An arginine on a strand of the target stands out at this site, a positive charge in a patch otherwise rich in acidic and aromatic side chains. The target is ribosome maturation factor RimM from an unclassified Helicobacter, possibly just one domain of it, and the binder is a 125-residue nanobody. Every structure and outcome here is computed, and none rests on a binding measurement.

Target sequence: MLLVLRLGASVGVKGLMRFTLISDFPEFLKVGRVLYSKTLKSFEIAYISLEKSHIGFKDVNSLESAKLLTNTELFASEDESKKELLLKEDEYFYDDVVGLSVIEDSKVLGKVVDIQRINTTDYLHVKTPEGKIFLLPYIDRFVLKIDLESKSLFSIDALYLLP

Starting nanobody: DVQLVESGGGSVQAGGSLRLSCAASGKTSSIYSMGWFRQAPGKEREGVAAGLRRSGSTYYADSVKGRFTVSLDNAENTVYLQMNSLKPEDTALYYCAASRYISKRREVWENFDYWGQGTQVTVSS

Backbone model:
């Protein structure tokens, strides 16, 4: 599930709402797209204006029903986001990776403080709790996965890279 | 959304120089890397030179090392390509490209998601 937008205040009496766009590809927000809440409740877009930042959903047709959705974060399914993000499984924004806690076998190795590209490989600068920095190559050999919700990067065999 | 606009292309004789520029507009704050690709007729598009906005690091294709220099102006959201000692083999349509993502599985030249329309560079012998 990929975060696309956050709903804001209701607009008028017919169920329209303001939204804050989070996705980098707003042209994928079209009538007929289905978005999901964190609880997997579905919302089909019935109206969209990117210029006004207004959105409306099928079966959300009243001021009262729109107000219940204020501050709701909406996500696109993996299938519907394919064109939207053009991301492979492990593509992340720089700003989303800096600050992650590096965890291996339930042990915190440190935090990512910078990313440096050397030749064709990205290296994470990881600051240990003791204040030392080591380089973690950003490749499958050492990086298992990232979980943005927990702000964690799970490493493998990175213990051998510690200073 | 990011828009990229190239300028500075043209014709030059072998041994000459050209300077390309590319201005980014729109949601430019998330751009991680900017760079240049080229495509000659009948060939695949290939990476030429790119730079990272945060660290200032640059990287180049082997075929242009020592002749081409990429530089970034972060205040103007602009990337430049200084092309010296041009050869007829450098004739191509040159594209500006931008990347907002890192990936542990993509090749670094395959990790660009915004593209300009291209500017033609022609090098005559």
């Amino acid at each position: 599930m990929l975060l696309v937008l956050r709903l804001g205040a209701s607009v008028g009496v017919k169920g329209l709402m303001r939204f804050t766009l989070i996705s980098d590809f707003p042209e994928f927000l079209k009538v007929g797209r289905v978005l999901y809440s964190k609880t997997l409740k579905s919302f089909e877009i019935a109206y969209i204006s990117l210029e006004k930042s207004h959105i409306g959903f099928k079966d959300v047709n009243s001021l009262e029903s729109a107000k219940l959705l204020t501050n709701t974060e909406l996500f696109a399914s993996e299938d519907e986001s394919k064109k939207e993000l053009l991301l492979k499984e492990d593509e992340y924004f720089y700003d989303d990776v800096v600050g992650l806690s590096v965890i291996e076998d339930s042990k915190v190795l440190g935090k990512v403080v910078d990313i440096q590209r050397i030749n064709t490989t990205d290296y994470l600068h990881v600051k240990t709790p003791e204040g030392k920095i080591f380089l973690l190559p950003y490749i499958d050999r050492f990086v298992l996965k990232i979980d943005l919700e927990s702000k964690s990067l799970f490493s493998i065999d990175a213990l051998y890279l510690l200073p | 959304d990011v828009q990229l606009v190239e300028s500075g292309g043209g014709s030059v004789q072998a041994g000459g120089s050209l300077r390309l520029s590319c201005a980014a507009s729109g949601k430019t704050s998330s751009i991680y890397s900017m760079g240049w690709f080229r495509q000659a007729p009948g060939k695949e598009r290939e990476g030429v030179a790119a730079g990272l906005r945060r660290s200032g690091s640059t990287y180049y294709a082997d075929s242009v090392k020592g002749r081409f220099t990429v530089s970034l102006d972060n205040a103007e959201n602009t990337v430049y390509l200084q092309m010296n000692s041009l050869k007829p083999e450098d004739t191509a349509l040159y594209y500006c490209a931008a990347s907002r993502y890192i990936s542990k599985r993509r090749e670094v030249w395959e990790n660009f998601d915004y593209w300009g329309q291209g500017t033609q560079v022609t090098v005559s012998s």

Numbering runs sequentially along each chain and follows no antibody scheme. At the outset, binder Y32, L52, Y59 and V108 gather around that arginine, target R117, while much of CDR3 lies along target D90 to F93. Each step mutates the running best, initially this nanobody.

Step 1 pairs R54I with V108L. In CDR2, R54 rests on target Y94 and forms a salt bridge with D95, while V108 in CDR3 touches target R117 and T120. The pair leaves the nanobody a weaker predicted binder. The variant cannot be placed reliably on the target. Losing the salt bridge may hurt, but so may the larger leucine.

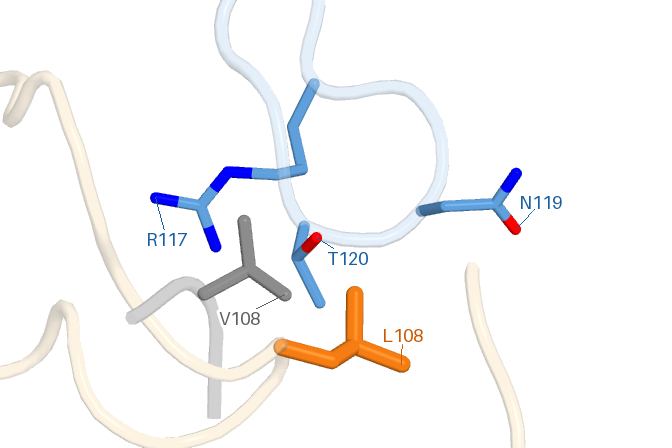
V108L beside target R117, N119 and T120, with the old side chain gray, the new one orange and target residues blue. Dashes in these pictures mark polar contacts in a single prediction; the discussion ignores those that don't recur across predictions.

Step 2 tries R54N and Y101K, replacing the partner of target D95 and a CDR3 tyrosine lying against target E91, Y92 and F93. Swapping these in is predicted to leave an about equally good binder, so neither is kept. In a shifted pose, N54 hydrogen-bonds to target Y94, D114 and the I115 backbone, and K101 pairs with target E91. Binder Y59 lets go of target R117, so gains and losses may cancel.

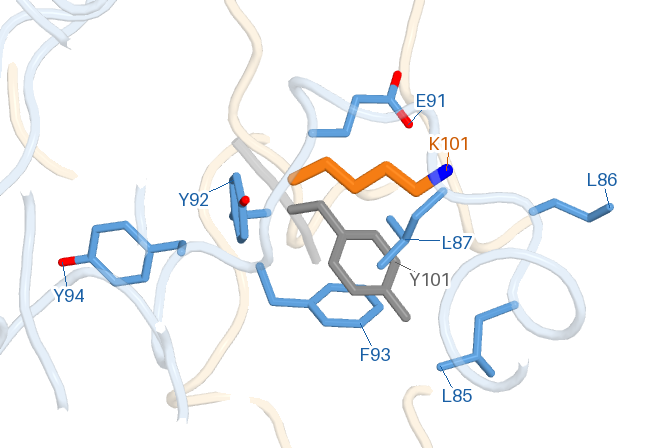
Y101K with target L87, E91, Y92 and F93.

Step 3 combines R54N with I102F. The CDR3 isoleucine sits against target V97 and Y138, its backbone hydrogen-bonded to that of target Y92. With both installed, the nanobody is expected to prove an inferior binder. No dependable pose emerges. Since R54N was tolerated in step 2, I suspect the phenyl ring is too bulky here.

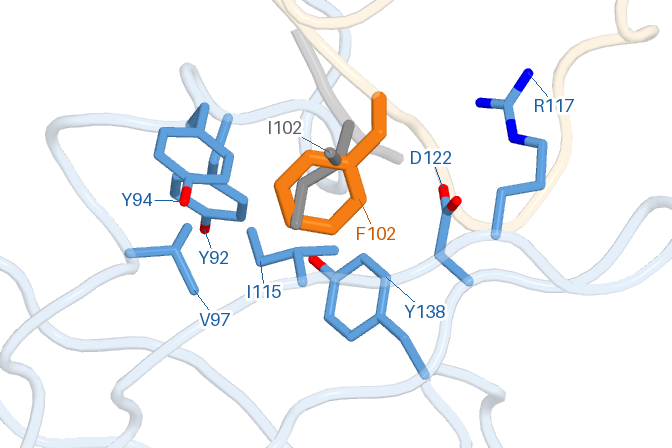
I102F among target Y92, Y94, V97 and Y138.

Step 4 makes I102Y at that same hydrophobic contact, plus R106W, which removes a CDR3 salt bridge to target E91. These mutations leave a weaker binder in the prediction. The geometry is uncertain, so crowding by the tyrosine and loss of the charge pair both remain possible causes.

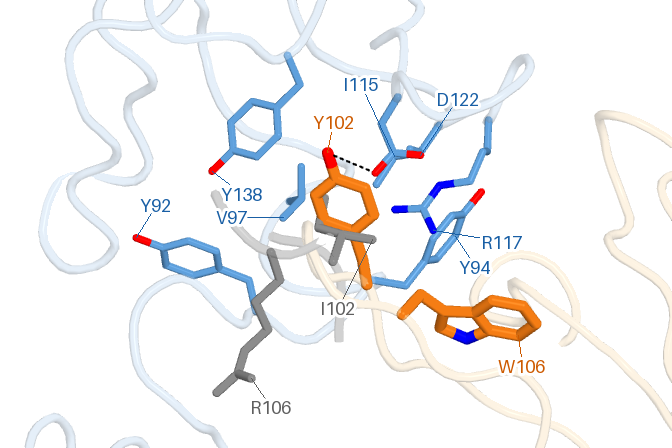
I102Y and R106W, with target Y92, V97, R117 and Y138.

Step 5 introduces K104I and R106K. Binder K104 lies along target Y138, I139 and V143 and pairs with D90 and D140, while binder R106 pairs with target E91. Swapping in the two should, by calculation, leave a weaker binder of RimM. There is no trustworthy pose, but position 106 keeps its charge, which points tentatively to the loss of lysine's reach and charge at 104.

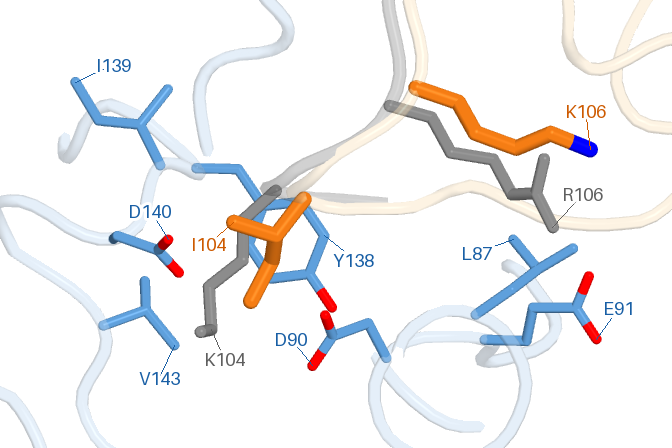
K104I and R106K, with target D90, E91, Y138 and D140.

Step 6 brings R54W and S103A. The arginine contacts target Y94 and D95, whereas the CDR3 serine only grazes target D90, E91 and Y138. With these installed, the design is predicted to prove inferior. Its placement is unresolved, and the contacts cannot tell us which mutation is responsible.

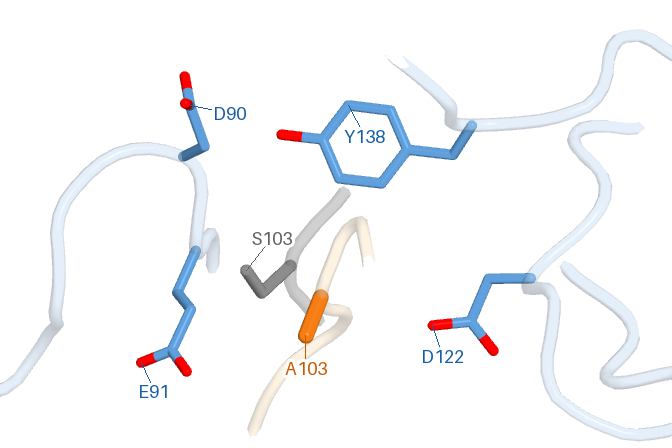
S103A near target D90, E91, D122 and Y138.

Step 7 pairs S55A with Y101K. The CDR2 serine has no lasting contact, and the tyrosine still lies on target E91, Y92 and F93. The pair leaves the nanobody a stronger predicted binder and becomes the running best. K101 forms a salt bridge with target E91 while staying against F93. The pose shifts too: binder Y32 reaches target D122 and the R117 backbone, as binder L52 and Y59 leave R117. Lysine plausibly suits this mix of acid and aromatic ring, though its share is not isolated.

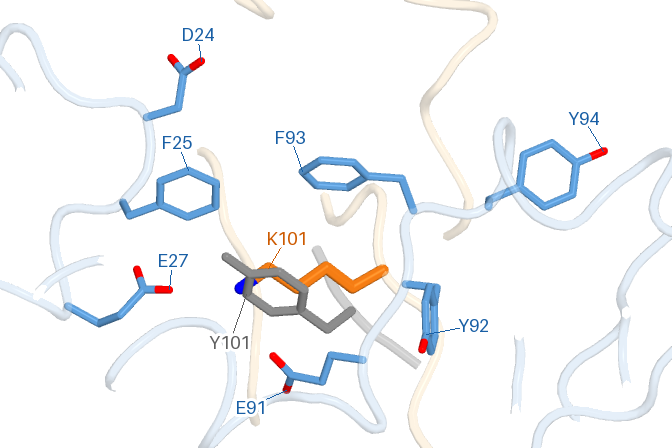
Y101K beside target E91, Y92, F93 and Y94.

Step 8 tests Y59S and S103Y. Y59 in CDR2 now leans on target N119 and hydrogen-bonds to its backbone, and the backbone of S103 bonds to target D122. Swapping these in is expected to leave a far weaker binder. Without a credible pose, I can only suggest that one mutation strips away packing while the other puts a ring where there is little room.

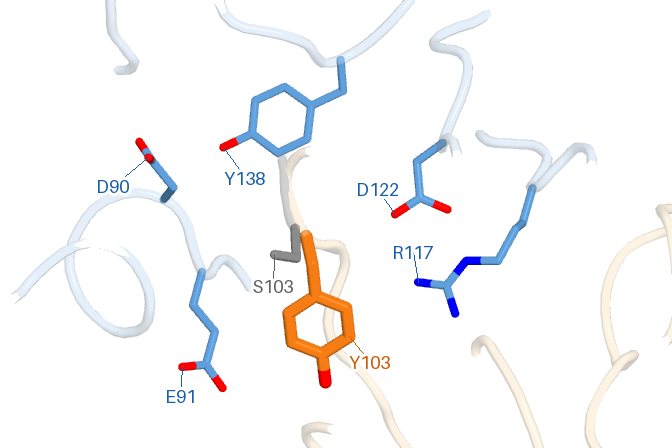
S103Y with target D90, E91, R117, D122 and Y138.

Step 9 makes Y32S and K101R. In CDR1, Y32 nestles among target Y94, I115, R117 and D122, hydrogen-bonding to D122 and the R117 backbone. K101 contacts target E91 and F93. With both installed, the nanobody is predicted to prove far inferior. No clear pose results. Arginine preserves the charge at 101, so the missing tyrosine ring seems the likelier cause.

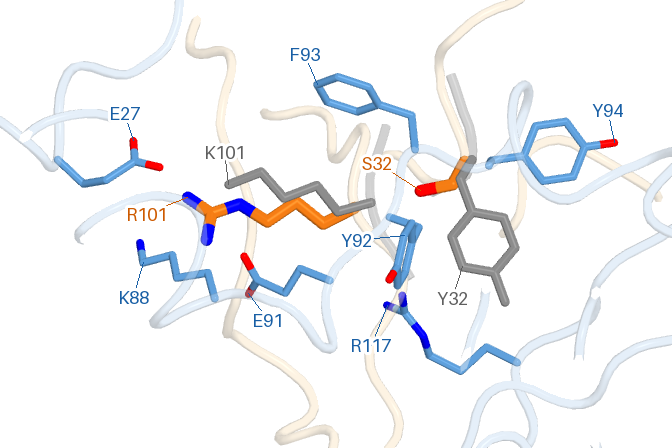
K101R and Y32S overlaid on the earlier design's pose, with target E91, F93, Y94 and R117.

Step 10 replaces the same tyrosine through Y32Q and adds K104R. The lysine pairs with target D140 and hydrogen-bonds to the V143 backbone. Together they leave the modelled binding far weaker. The variant finds no reliable position. Glutamine probably cannot stand in for the ring, and arginine's broad tip may not fit where lysine's does.

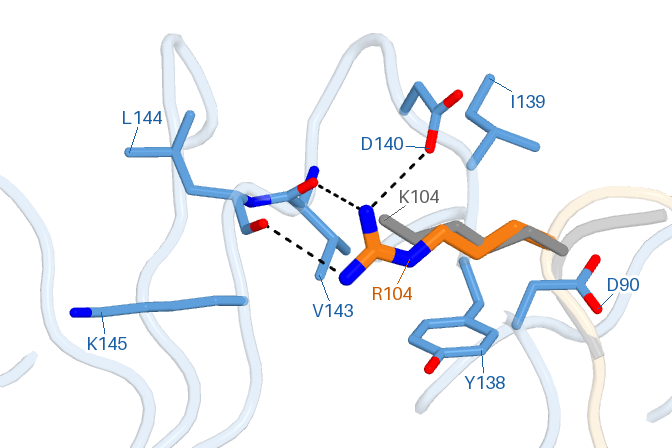
K104R among target D90, Y138, D140 and V143.

Step 11 tries K104W and N111Y, changing that lysine beside target D140 and a CDR3 asparagine with no persistent contact. Swapping in the two aromatics is predicted to leave a much weaker binder. The pose is again in doubt, but tryptophan cannot make a salt bridge, which makes position 104 the natural suspect.

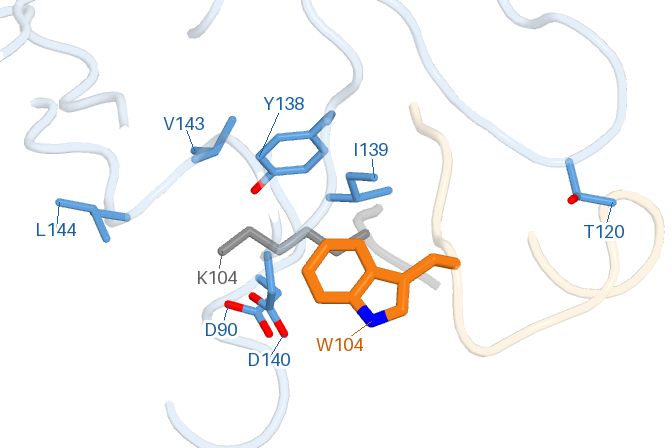
K104W overlaid on the earlier design's pose, with target D90, Y138, D140 and V143.

Step 12 introduces L52S in CDR2 and W109F in CDR3, where neither old residue now touches the target consistently. With these installed, the nanobody is expected to prove a superior binder, and it becomes the running best. S52 only brushes target R117, and F109 makes no steady contact. Elsewhere, binder K101 gains target L86 and binder N111 bonds to target E91, while binder R54 leaves target Y94. Direct contacts do not explain the gain, though smaller side chains may let the loops settle differently.

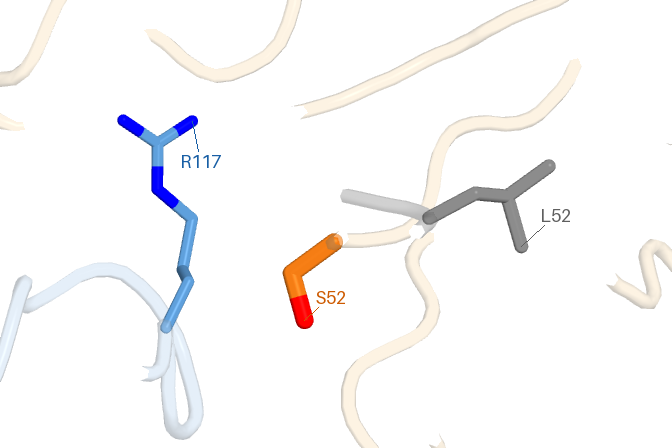
L52S near target R117, with the old binder overlaid on the new pose.

Step 13 combines R54N with R106Q. By now R54 touches target Q116 and pairs with D114, and R106 rests on target T120. The mutations leave a stronger predicted binder, and both enter the running best. N54 hydrogen-bonds to target D114 and the I115 backbone, and through its own backbone to Q116. Q106 stays on target T120, binder S57 gains a backbone bond with target R117, and binder R105 pairs with target E91. The shorter asparagine may draw CDR2 against the strand, although steps 2 and 3 suggest any benefit depends on context.

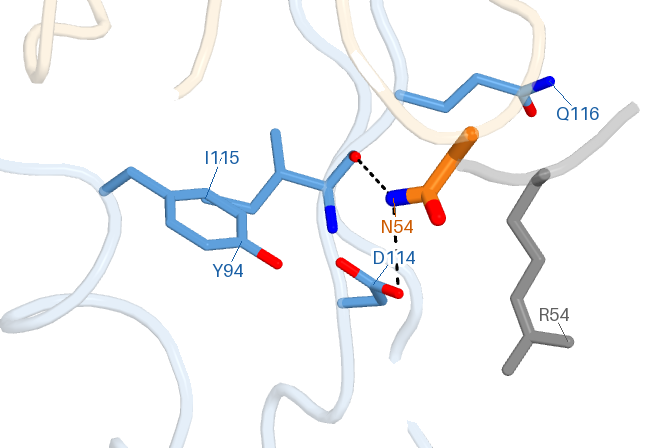
R54N beside target Y94, D114, I115 and Q116.

Step 14 makes S57R and Q106L. S57 in CDR2 bonds to the backbones of target R117 and N119, and Q106 touches target T120. Swapping these in is computed to leave a far weaker binder. R57 bonds to target N119 but lacks both backbone links. L106 lies on target R117 and T120, while binder V108 loses T120. The broken backbone pairing may be the main cost.

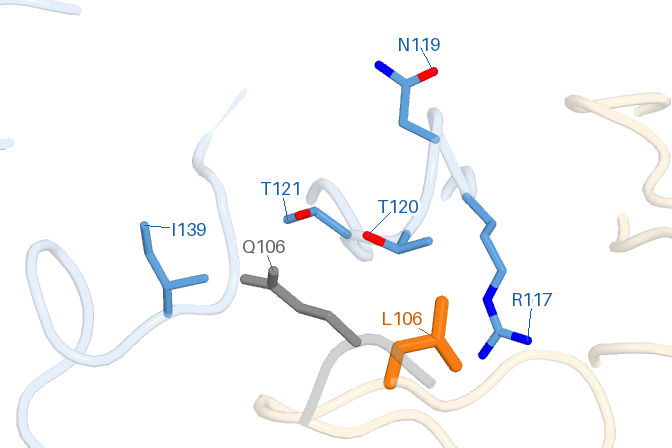
Q106L with target R117, N119 and T120.

Step 15 tests G56K and I102L. The CDR2 glycine skims target Q116 and R117, while I102 is now tucked among target Y92, V97, I115, D122 and Y138. With both installed, the design is predicted to prove far inferior. No pose is firm enough to interpret. The pocket may need isoleucine's exact shape, or the loop may need glycine's flexibility.

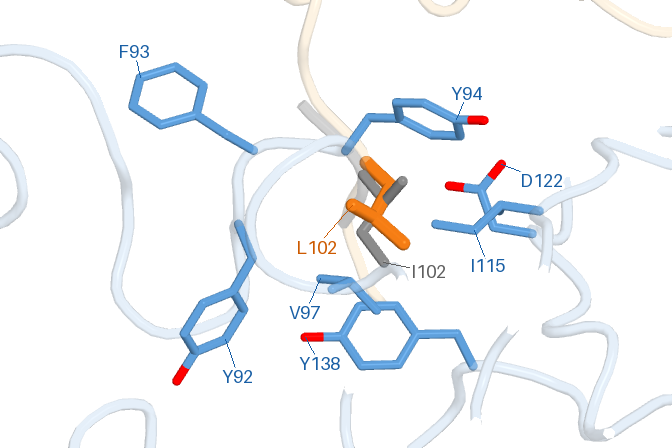
I102L among target Y92, V97, I115, D122 and Y138.

Step 16 pairs Y32E with Q106G, replacing the ring between target Y94 and D122 and the glutamine on target T120. The pair leaves the nanobody a much weaker binder in the model. E32 keeps the bond to the target R117 backbone but puts a negative charge beside D122, and binder N54 loses its bonds to target D114 and I115. G106 still reaches target T120 through its backbone, so repulsion and lost packing at 32 look the likelier explanation.

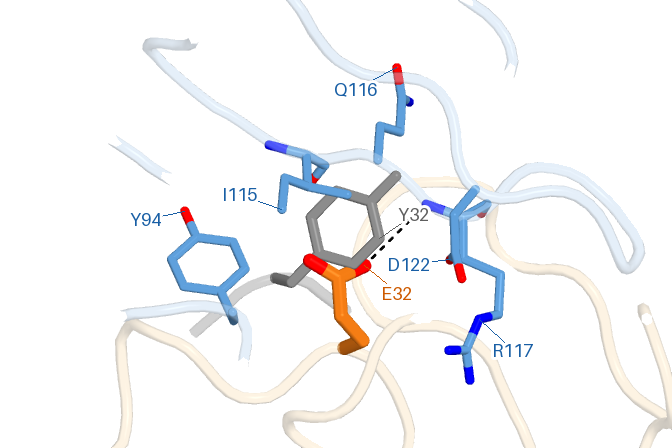
Y32E beside target Y94, I115, R117 and D122.

Step 17 introduces R105D and Q106R. R105 in CDR3 pairs with target D90 and E91 but sits near the positive K88, and Q106 touches target T120. Swapping these in is expected to leave an about equally good binder, so the running best stands. D105 hardly reaches target D90, while R106 pairs with target D122 despite lying against R117. The new salt bridge may offset the lost ones.

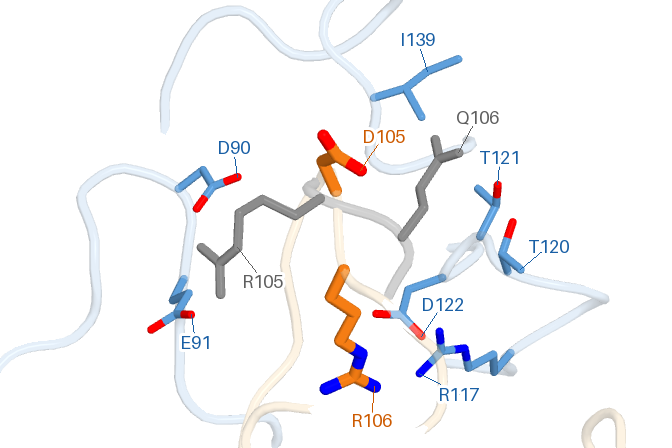
Q106R and R105D, with target D90, E91, R117 and D122.

Step 18 restores two starting residues through N54R and K101Y. N54 bonds along target D114 to Q116, and K101 contacts target L86, L87, E91 and F93. With the reversions installed, the nanobody is predicted to prove inferior. R54 pairs with target D114 and contacts Y94, while Y101 lies on target E91, Y92 and F93 without a salt bridge. This supports asparagine and lysine jointly, perhaps for their bonds to the target backbone and lysine's charge.

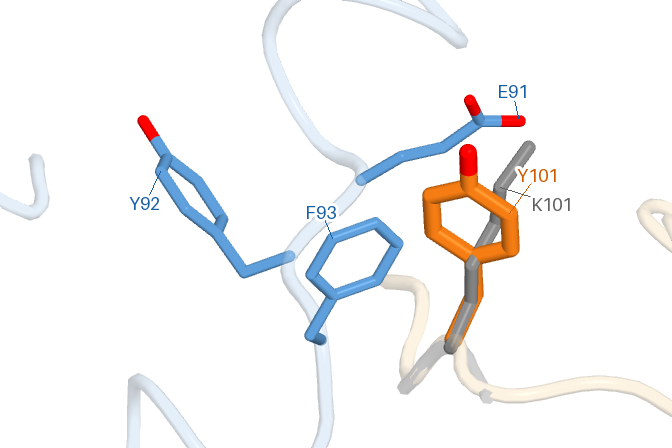
K101Y with target E91, Y92 and F93, the old binder overlaid on the new pose.

The best design overall comes from step 13 and carries L52S, R54N, S55A, Y101K, R106Q and W109F. It is predicted to bind far better than the start, with moderate confidence in the modelled interface.

Final nanobody: DVQLVESGGGSVQAGGSLRLSCAASGKTSSIYSMGWFRQAPGKEREGVAAGSRNAGSTYYADSVKGRFTVSLDNAENTVYLQMNSLKPEDTALYYCAASRKISKRQEVFENFDYWGQGTQVTVSS

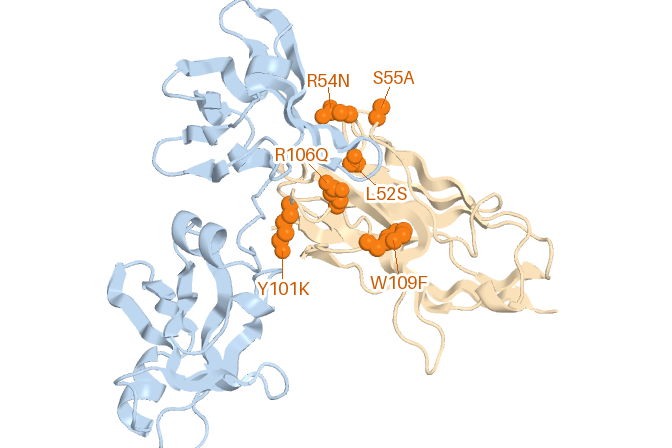
The final complex, with the target pale blue, the binder pale orange and side chains that differ from the start as orange spheres.

So what does RimM want from a binder? The predictions favor a core of binder Y32, I102 and K104. Position 32 suits a hydrogen-bonding aromatic beside target Y94, R117 and D122. Position 102 suits isoleucine in the pocket lined by target V97, I115 and Y138, and position 104 suits a lysine reaching target D140. Every variant that changes one of these three fares worse, although each also carries a second mutation.

Around that core, the predictions favor lysine at binder 101 facing target E91, and compact CDR2 residues, notably N54 and S57, that hydrogen-bond along target D114 to N119. They also lean toward keeping binder G56, Y59 and S103, and toward the smaller S52 and F109 as a pair. Binder positions 105 and 106 tolerate at least one joint rearrangement of charge. On the same evidence, avoid an acid at binder 32, aromatics at 102 to 104, hydrophobic residues at 54, and long basic side chains at 56 or 57.